# Mutating a minibinder against a DjlA domain protein

The target is the co-chaperone DjlA N-terminal domain-containing protein from Saprospiraceae.

Target sequence: MDQDLGLLSKDELTQLEDAFAYITILIAGADGKIDEKEITWAEKIAHIRTFAGDERLKAFHEAVDQNLHSRIETLISELPKDVSSRSKMISEKLAQLNPVLSSLDSYIGAYLYKGFLTFAERVAKSSGGFLSFFTISPEERKWIGLPMLNAIFYDEGEEE

Starting binder: SGIFDTVEAALLKAMRARENGGTLAGYRALLAFMQRYEREVPLTPSQRRRMRAMMARVRERIAQ

This is the structural model for those sequences.
Amino acid sequence: MDQDLGLLSKDELTQLEDAFAYITILIAGADGKIDEKEITWAEKIAHIRTFAGDERLKAFHEAVDQNLHSRIETLISELPKDVSSRSKMISEKLAQLNPVLSSLDSYIGAYLYKGFLTFAERVAKSSGGFLSFFTISPEERKWIGLPMLNAIFYDEGEEE
Amino acid sequence: SGIFDTVEAALLKAMRARENGGTLAGYRALLAFMQRYEREVPLTPSQRRRMRAMMARVRERIAQ
């Protein structure tokens, strides 16, 4: 189904899928308390990508959507409650993706990297009520760029 | 890539507006935009399937 991910081990594929759960917790919990609204919107974004995402990765997006809620719950129960320790551990887990992403076809690696960035940004933008729709908190601003991930770009002429 | 990222962002904006008590205007505007884009921009078969899948989901949200 997803030929482009077919050479990854089961563990590597799980790491890629779990990235969305880790990013959700990193962003939603960036100021200490985990924001349930941001978790809900993370799940909505994952669902949208099952039909708006690249068709070459349809099975990947479906797997993320199917498991995201339960993976977030499980990982919250396993991660440290202290925000500093929690964010550090998540950053280390996400950094383990770098060799996985660099091993993929360059278009697919770039697609996934950009997908992680837009996911983090859109989760962050869903925090708070009406008055805060346009403001990302200082704590979230630290993490939305996903500094632990090596940037991957793909350029085919006119398209960005 | 670029157009589908734009459509995702617009869909999320329409969903947020509805959750905050807004009308279906965002969904209708997005649907009209996608229909126009499909008519005016050559899409690969894969891109057309993605666009049509997105339009179907927006129609479902309008029809609720």

All structures and effects on binding described here are computer predictions, not measurements.

## 1. F4L + M15R + R57K

What happens when two positions in the binder's first helix and one in its third change together?

Result: Predicted affinity is lower, and the mutant has no reliable pose. Binder M15 originally lies against target W41, K44 and I48, where arginine may bring unwelcome charge. Binder F4 only grazes target A52, while R57 touches target F51 and hydrogen-bonds to H47. Any of the three mutations could contribute.

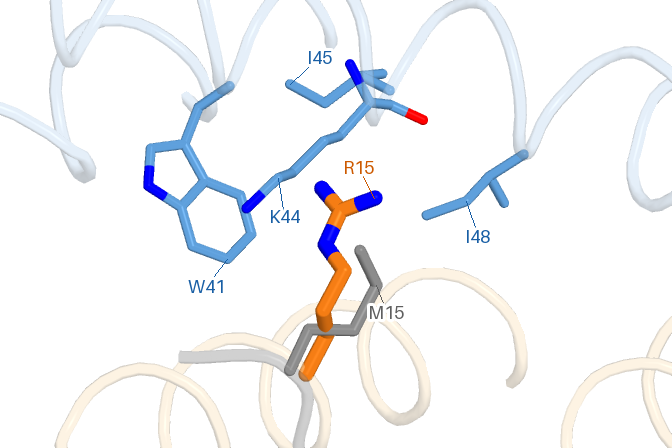
M15R overlaid on the earlier pose near target W41, K44, I45 and I48, with the old side chain gray, the new one orange and target residues blue. These views use one predicted model apiece and draw its polar contacts as dashes; a bond that most other predictions lack is treated as absent in the text.

## 2. R49Y + R50V

Can uncharged residues replace two arginines in the binder's third helix?

Result: The modelled interface deteriorates, leaving the binder's placement uncertain. Binder R49 normally forms a salt bridge with target E55, and R50 hydrogen-bonds to the backbone of target A52 and G53. Tyrosine and valine probably cannot supply the charge and hydrogen bonds this acidic loop accepts.

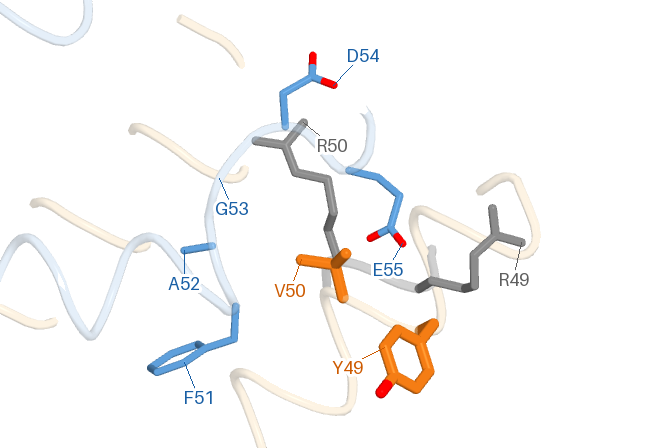
R49Y and R50V beside target F51 through E55.

## 3. V7L + A10R

How does the binder respond to two larger side chains in its first helix?

Result: Predicted affinity falls, and no dependable pose emerges. Neither original residue touches the target consistently, so contacts offer no explanation.

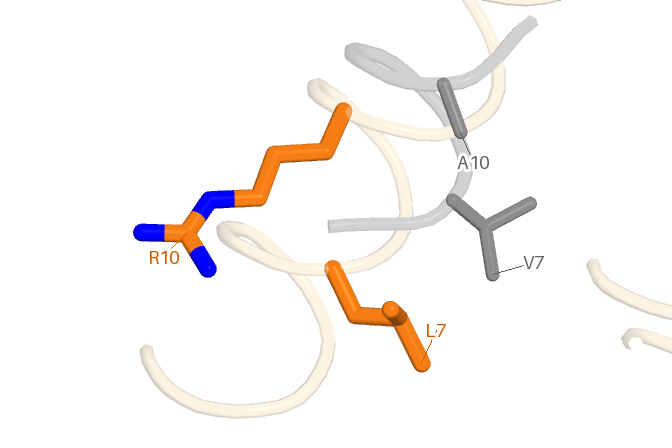
V7L and A10R overlaid on the earlier pose, with no target residue close enough to draw.

## 4. Q47T

What does a shorter polar side chain do here in the binder's third helix?

Result: The modelled interface deteriorates, and the docking becomes uncertain. Binder Q47 has no stable target contact to lose, so the cause is unclear.

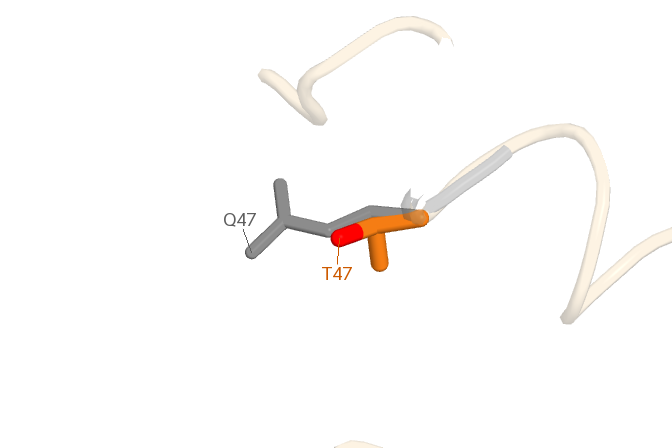
Q47T overlaid on the earlier pose, with no target residue in range.

## 5. R36Q

Does removing a charge from the binder's second helix matter?

Result: Predicted affinity is lower, with no trustworthy pose. Binder R36 makes no lasting contact with the target, so any effect is presumably indirect.

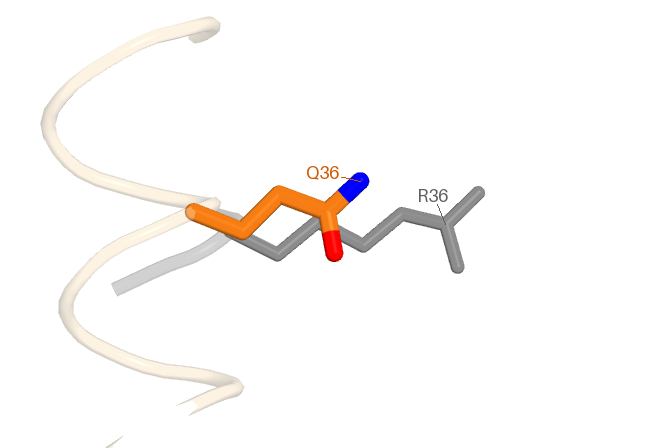
R36Q, with no target residue near enough to show.

## 6. R50W + M54S + R57K

What follows from three mutations along one face of the binder's third helix?

Result: The modelled interface deteriorates, and the mutant cannot be placed with confidence. Tryptophan is unlikely to reproduce binder R50's hydrogen bonds to the target backbone. Serine offers much less nonpolar surface than M54, which covers target F51 and A52, and lysine may miss R57's bond to target H47. Their separate costs are unknown.

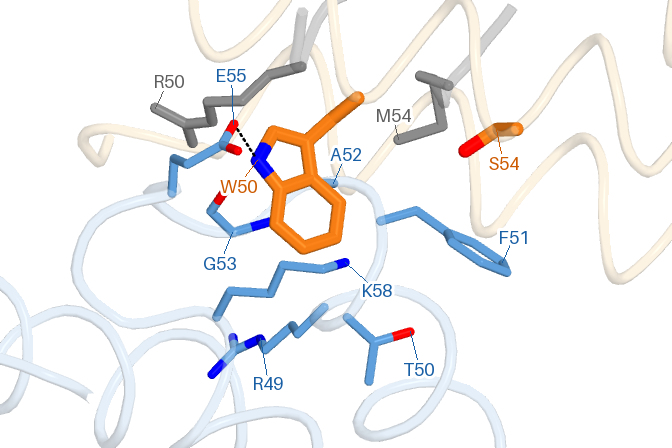
R50W and M54S near target R49 through G53, E55 and K58.

## 7. L11K + R57E

What if the binder gains a lysine in its first helix and a glutamate in its third?

Result: Predicted affinity drops, and the pose is unreliable. Binder L11 rests on target I48 and F51, and R57 also meets F51. Burying lysine's charge there is a plausible cost, although the charge reversal at binder position 57 could matter too.

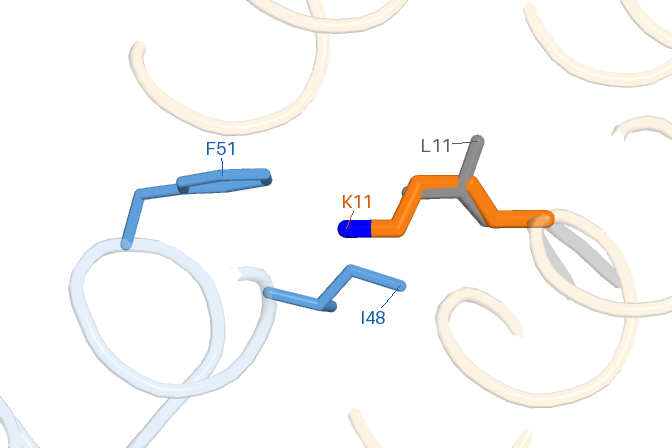
L11K overlaid on the earlier pose beside target I48 and F51.

## 8. D5A

Can alanine stand in for this aspartate early in the binder's first helix?

Result: The modelled interface deteriorates, with no well-defined docking. Binder D5 forms a salt bridge with target R122. Alanine cannot, and this single mutation suggests that the charge pair helps position the helix.

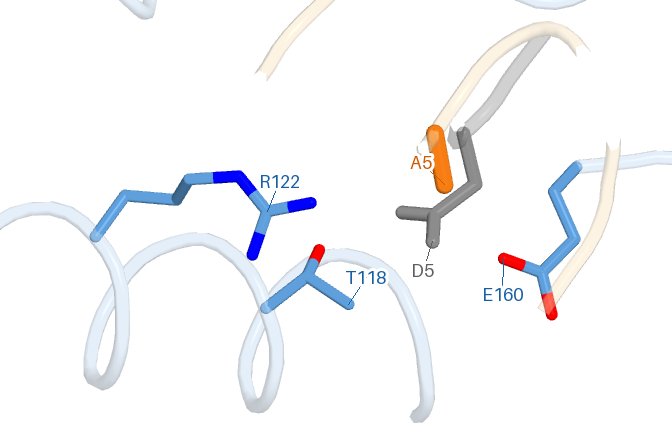
D5A near target T118, R122 and E160.

## 9. E8Q

What happens when a glutamate in the binder's first helix becomes its neutral amide?

Result: Predicted affinity is lower, and the binder's position is in doubt. Binder E8 lies against target R49 and R122 and forms salt bridges with both. Glutamine has nearly the same shape, so the missing charge is the likely cause.

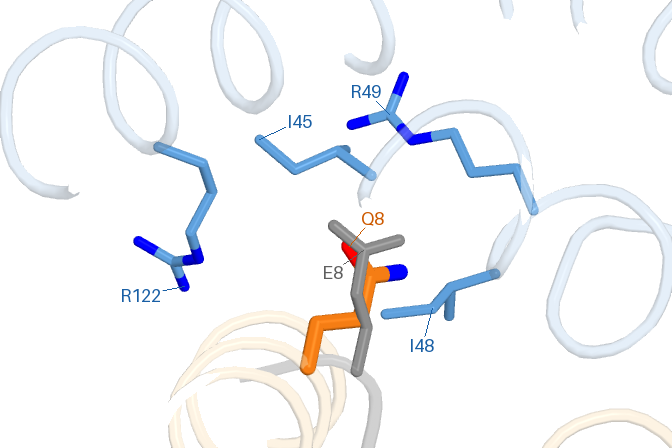
E8Q among target I45, I48, R49 and R122.

## 10. F4M + V7L + A9G

How do three uncharged substitutions in the binder's first helix fare?

Result: The modelled interface improves greatly, making this the best design so far. Binder M4 settles against target A52, which F4 only brushed, perhaps because methionine is more flexible. Binder L7 stays clear of the target, and G9 skims target R122 just as alanine did.

The third helix's contacts also shift. Binder A53 gains target F51, while R50 gains packing against target A52 and E55 but loses D54 and its hydrogen bond to G53. This mutant alone cannot apportion the credit, and all three mutations carry forward.

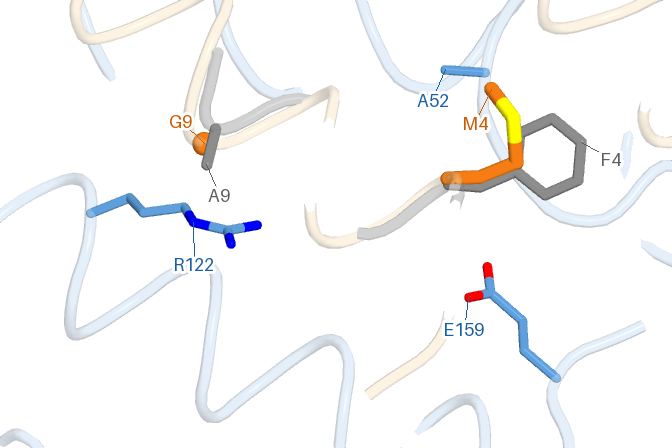
F4M and A9G with target A52, R122 and E159.

## 11. S1R + E8P

What comes of arginine at the binder's N-terminus and proline in its first helix?

Result: Predicted affinity is far lower than for the best design so far, with no credible pose. Binder S1 has only glancing contacts with target K114 and E159. Proline seems the likelier problem, since it removes E8's salt bridges to target R49 and R122 and tends to disrupt helices.

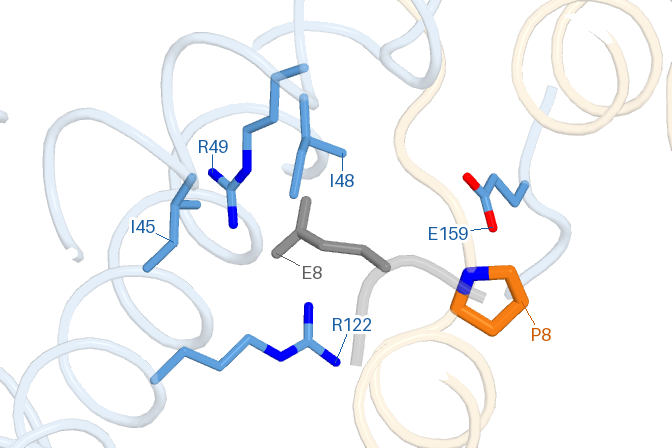
E8P overlaid on the earlier pose near target I45, I48, R49, R122 and E159.

## 12. S1M + M15D

What if the binder gains a terminal methionine and trades a helical one for aspartate?

Result: The modelled interface deteriorates sharply, and the pose becomes uncertain. Binder S1 is marginal to the interface, whereas M15 sits against target W41 and K44. A short, charged aspartate probably covers the tryptophan poorly, even with a lysine nearby, though its effect is not isolated.

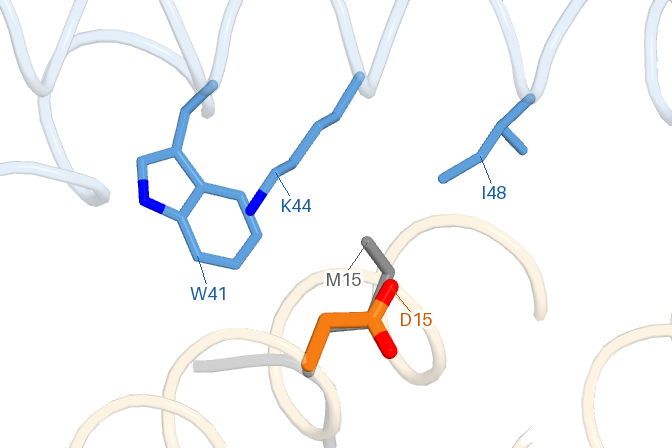
M15D overlaid on the earlier pose beside target W41, K44 and I48.

## 13. G9A

What does restoring one methyl group in the binder's first helix do?

Result: Predicted affinity is much lower. Either residue only grazes target R122, and binder R50 even regains its hydrogen bond to target G53, so contacts do not explain the loss. Still, this reversal isolates glycine as important in this background, possibly by allowing a subtle adjustment of the helix.

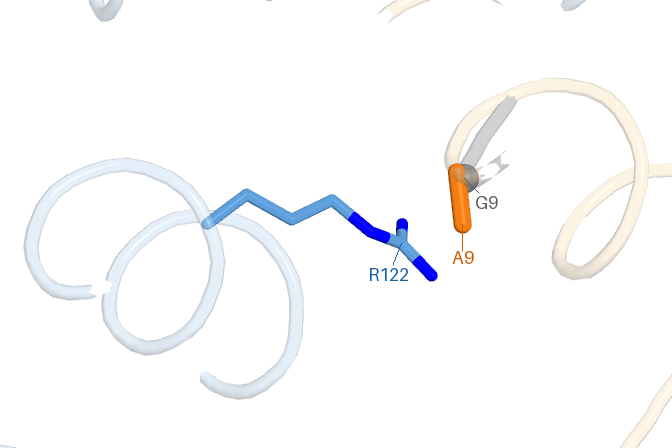
G9A beside target R122.

## 14. S46D + Q47T

How do aspartate and threonine fare side by side in the binder's third helix?

Result: The modelled interface improves, and both mutations join the best design so far. Binder S46 hydrogen-bonds to target E55; its replacement, D46, lies against E55 and bonds to its backbone, despite the like charges of target D54 and E55. T47 loses glutamine's faint contacts with target E159 and E160. Binder R50 recovers target G53's hydrogen bond and contact with D54, while letting go of E55.

A better fit to the loop may outweigh the repulsion. Q47T alone lowered predicted affinity, but in a different background, so D46 cannot take sole credit.

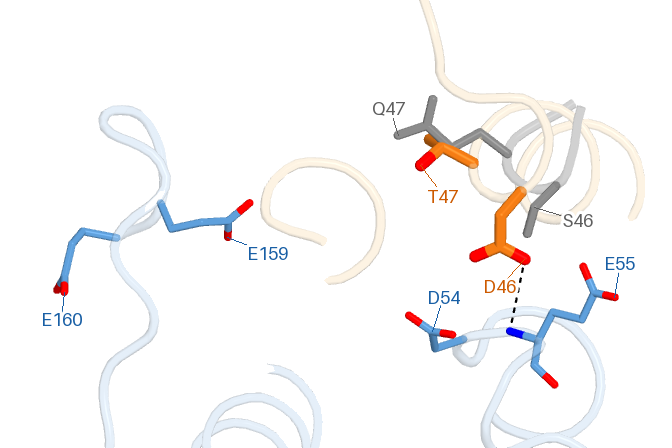
S46D and Q47T with target D54, E55, E159 and E160.

## 15. M4F + R57K

What happens when phenylalanine returns to the binder's first helix and lysine enters its third?

Result: Predicted affinity falls steeply. Binder F4 again only brushes target A52, while K57 keeps arginine's contact with target F51. Binder L11 and E19 gain contacts, but D46 loses its bond to target E55's backbone and R50 its packing against A52. This fits a preference for methionine at position 4 without proving it.

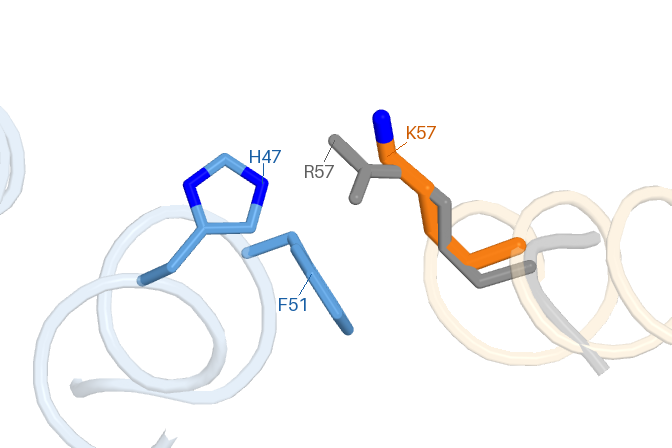
R57K near target H47 and F51.

## 16. M4W + M54V

Can tryptophan and valine replace these methionines in the binder's first and third helices?

Result: The modelled interface deteriorates markedly. Binder W4 still meets target A52, but V54 hardly reaches target F51, and D46 loses its backbone hydrogen bond to target E55. New contacts from binder E8, L11 and R16 do not compensate. Valine may be too short, or tryptophan's bulk may shift the binder.

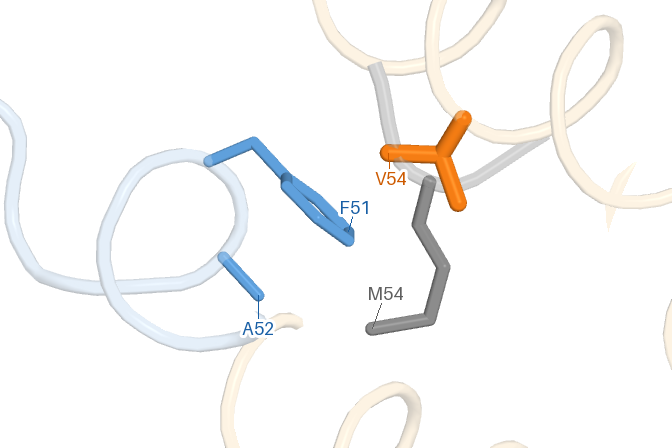
M54V beside target F51 and A52.

## 17. G2V + D46S + R50H

What follows from one mutation near the binder's N-terminus and two in its third helix?

Result: Predicted affinity is far lower, and no convincing pose remains. Binder G2 has no regular target contact, but D46 and R50 both engage the target's loop. Serine was compatible with a pose earlier, so suspicion falls more on histidine, which lacks arginine's reach toward the backbone of target A52 and G53. Valine could also contribute.

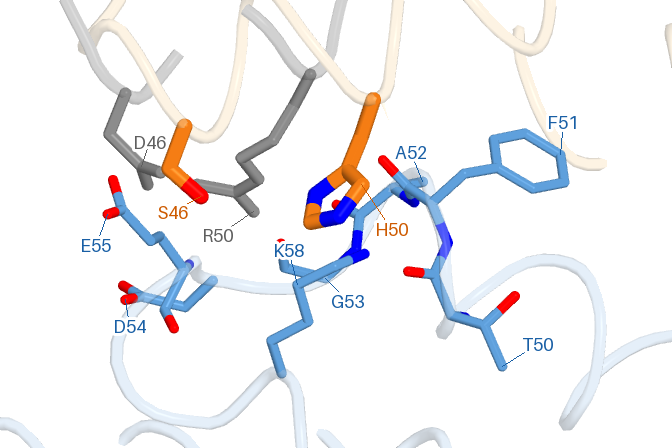
D46S and R50H overlaid on the earlier pose near target T50 through E55 and K58.

## 18. D5T + R16K + A53H

How does the binder handle two mutations in its first helix and one in its third?

Result: The modelled interface deteriorates badly, leaving the docking unresolved. Threonine cannot keep binder D5's salt bridge to target R122, echoing D5A. Lysine may cover target W41 less well than binder R16 does, and histidine may crowd target F51 where A53 fits.

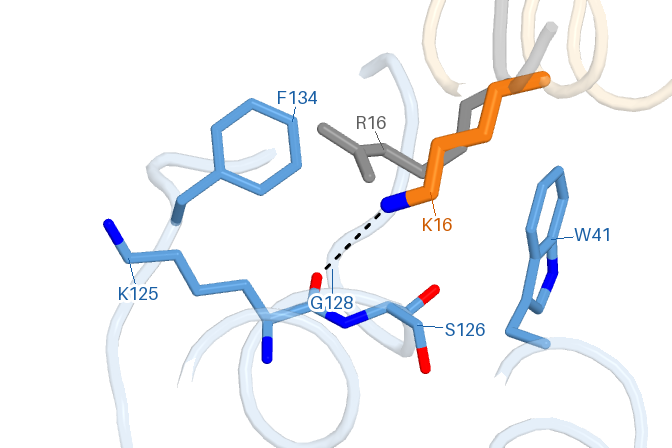
R16K near target W41, K125, S126, G128 and F134.

## 19. R57Y

What does an aromatic ring do at this position in the binder's third helix?

Result: Predicted affinity is higher, and the mutation is kept. Arginine and tyrosine both lie against target F51, so no new partner accounts for the gain. Tyrosine's uncharged ring plausibly suits the phenylalanine better.

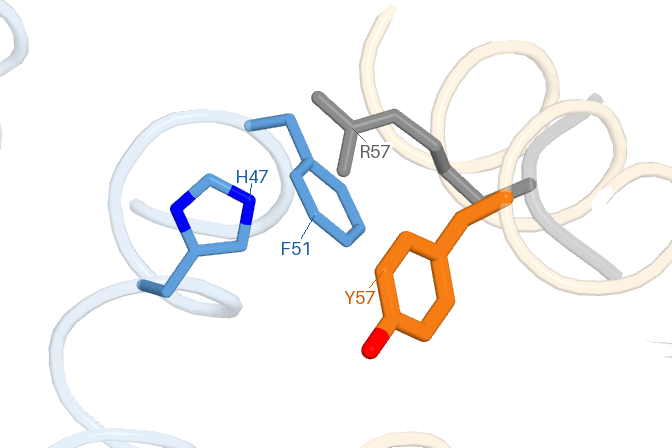
R57Y beside target H47 and F51.

## What the predictions favor

The best design overall carries F4M + V7L + A9G + S46D + Q47T + R57Y. Its interface is confidently modelled, and its predicted affinity is far higher than the starting binder's.

Final binder: SGIMDTLEGALLKAMRARENGGTLAGYRALLAFMQRYEREVPLTPDTRRRMRAMMAYVRERIAQ

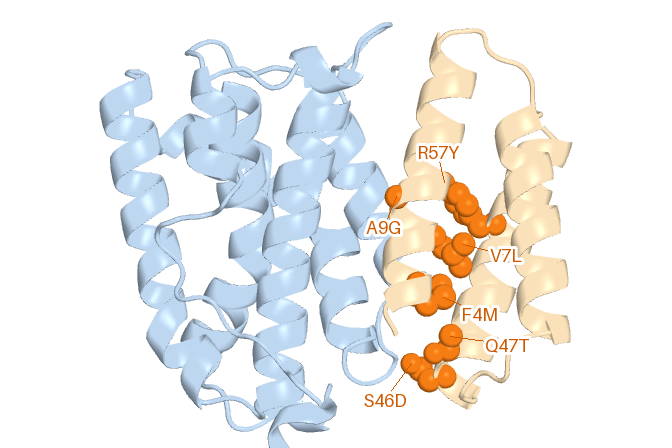
The final complex, with the target pale blue, the binder pale orange and side chains that differ from the start as orange spheres.

The predictions favor nonpolar cover for the target's exposed helical surface. Binder L11, L12 and M15 cover the patch formed by target W41, I45 and I48, while M4 meets target A52, and A53, M54 and Y57 surround target F51. Tyrosine's benefit is shown on its own, as is glycine's at binder position 9. Support for M4 and M54 comes from combined mutations.

Around that core, the models favor acidic residues at binder positions 5 and 8, facing target R122 and, for E8, target R49. Binder R16 and E19 flank target W41, with E19 pairing with target K44, although E19 and L12 are never varied. At the target's loop, binder R49 pairs with E55, while R50 and D46 hydrogen-bond to the backbone around it.

The predictions argue against neutralizing binder D5 or E8 and against restoring alanine at position 9. With less certainty, since these mutations come in groups, they also disfavor charge at binder positions 11 and 15, shorter side chains at 54 and replacing R50.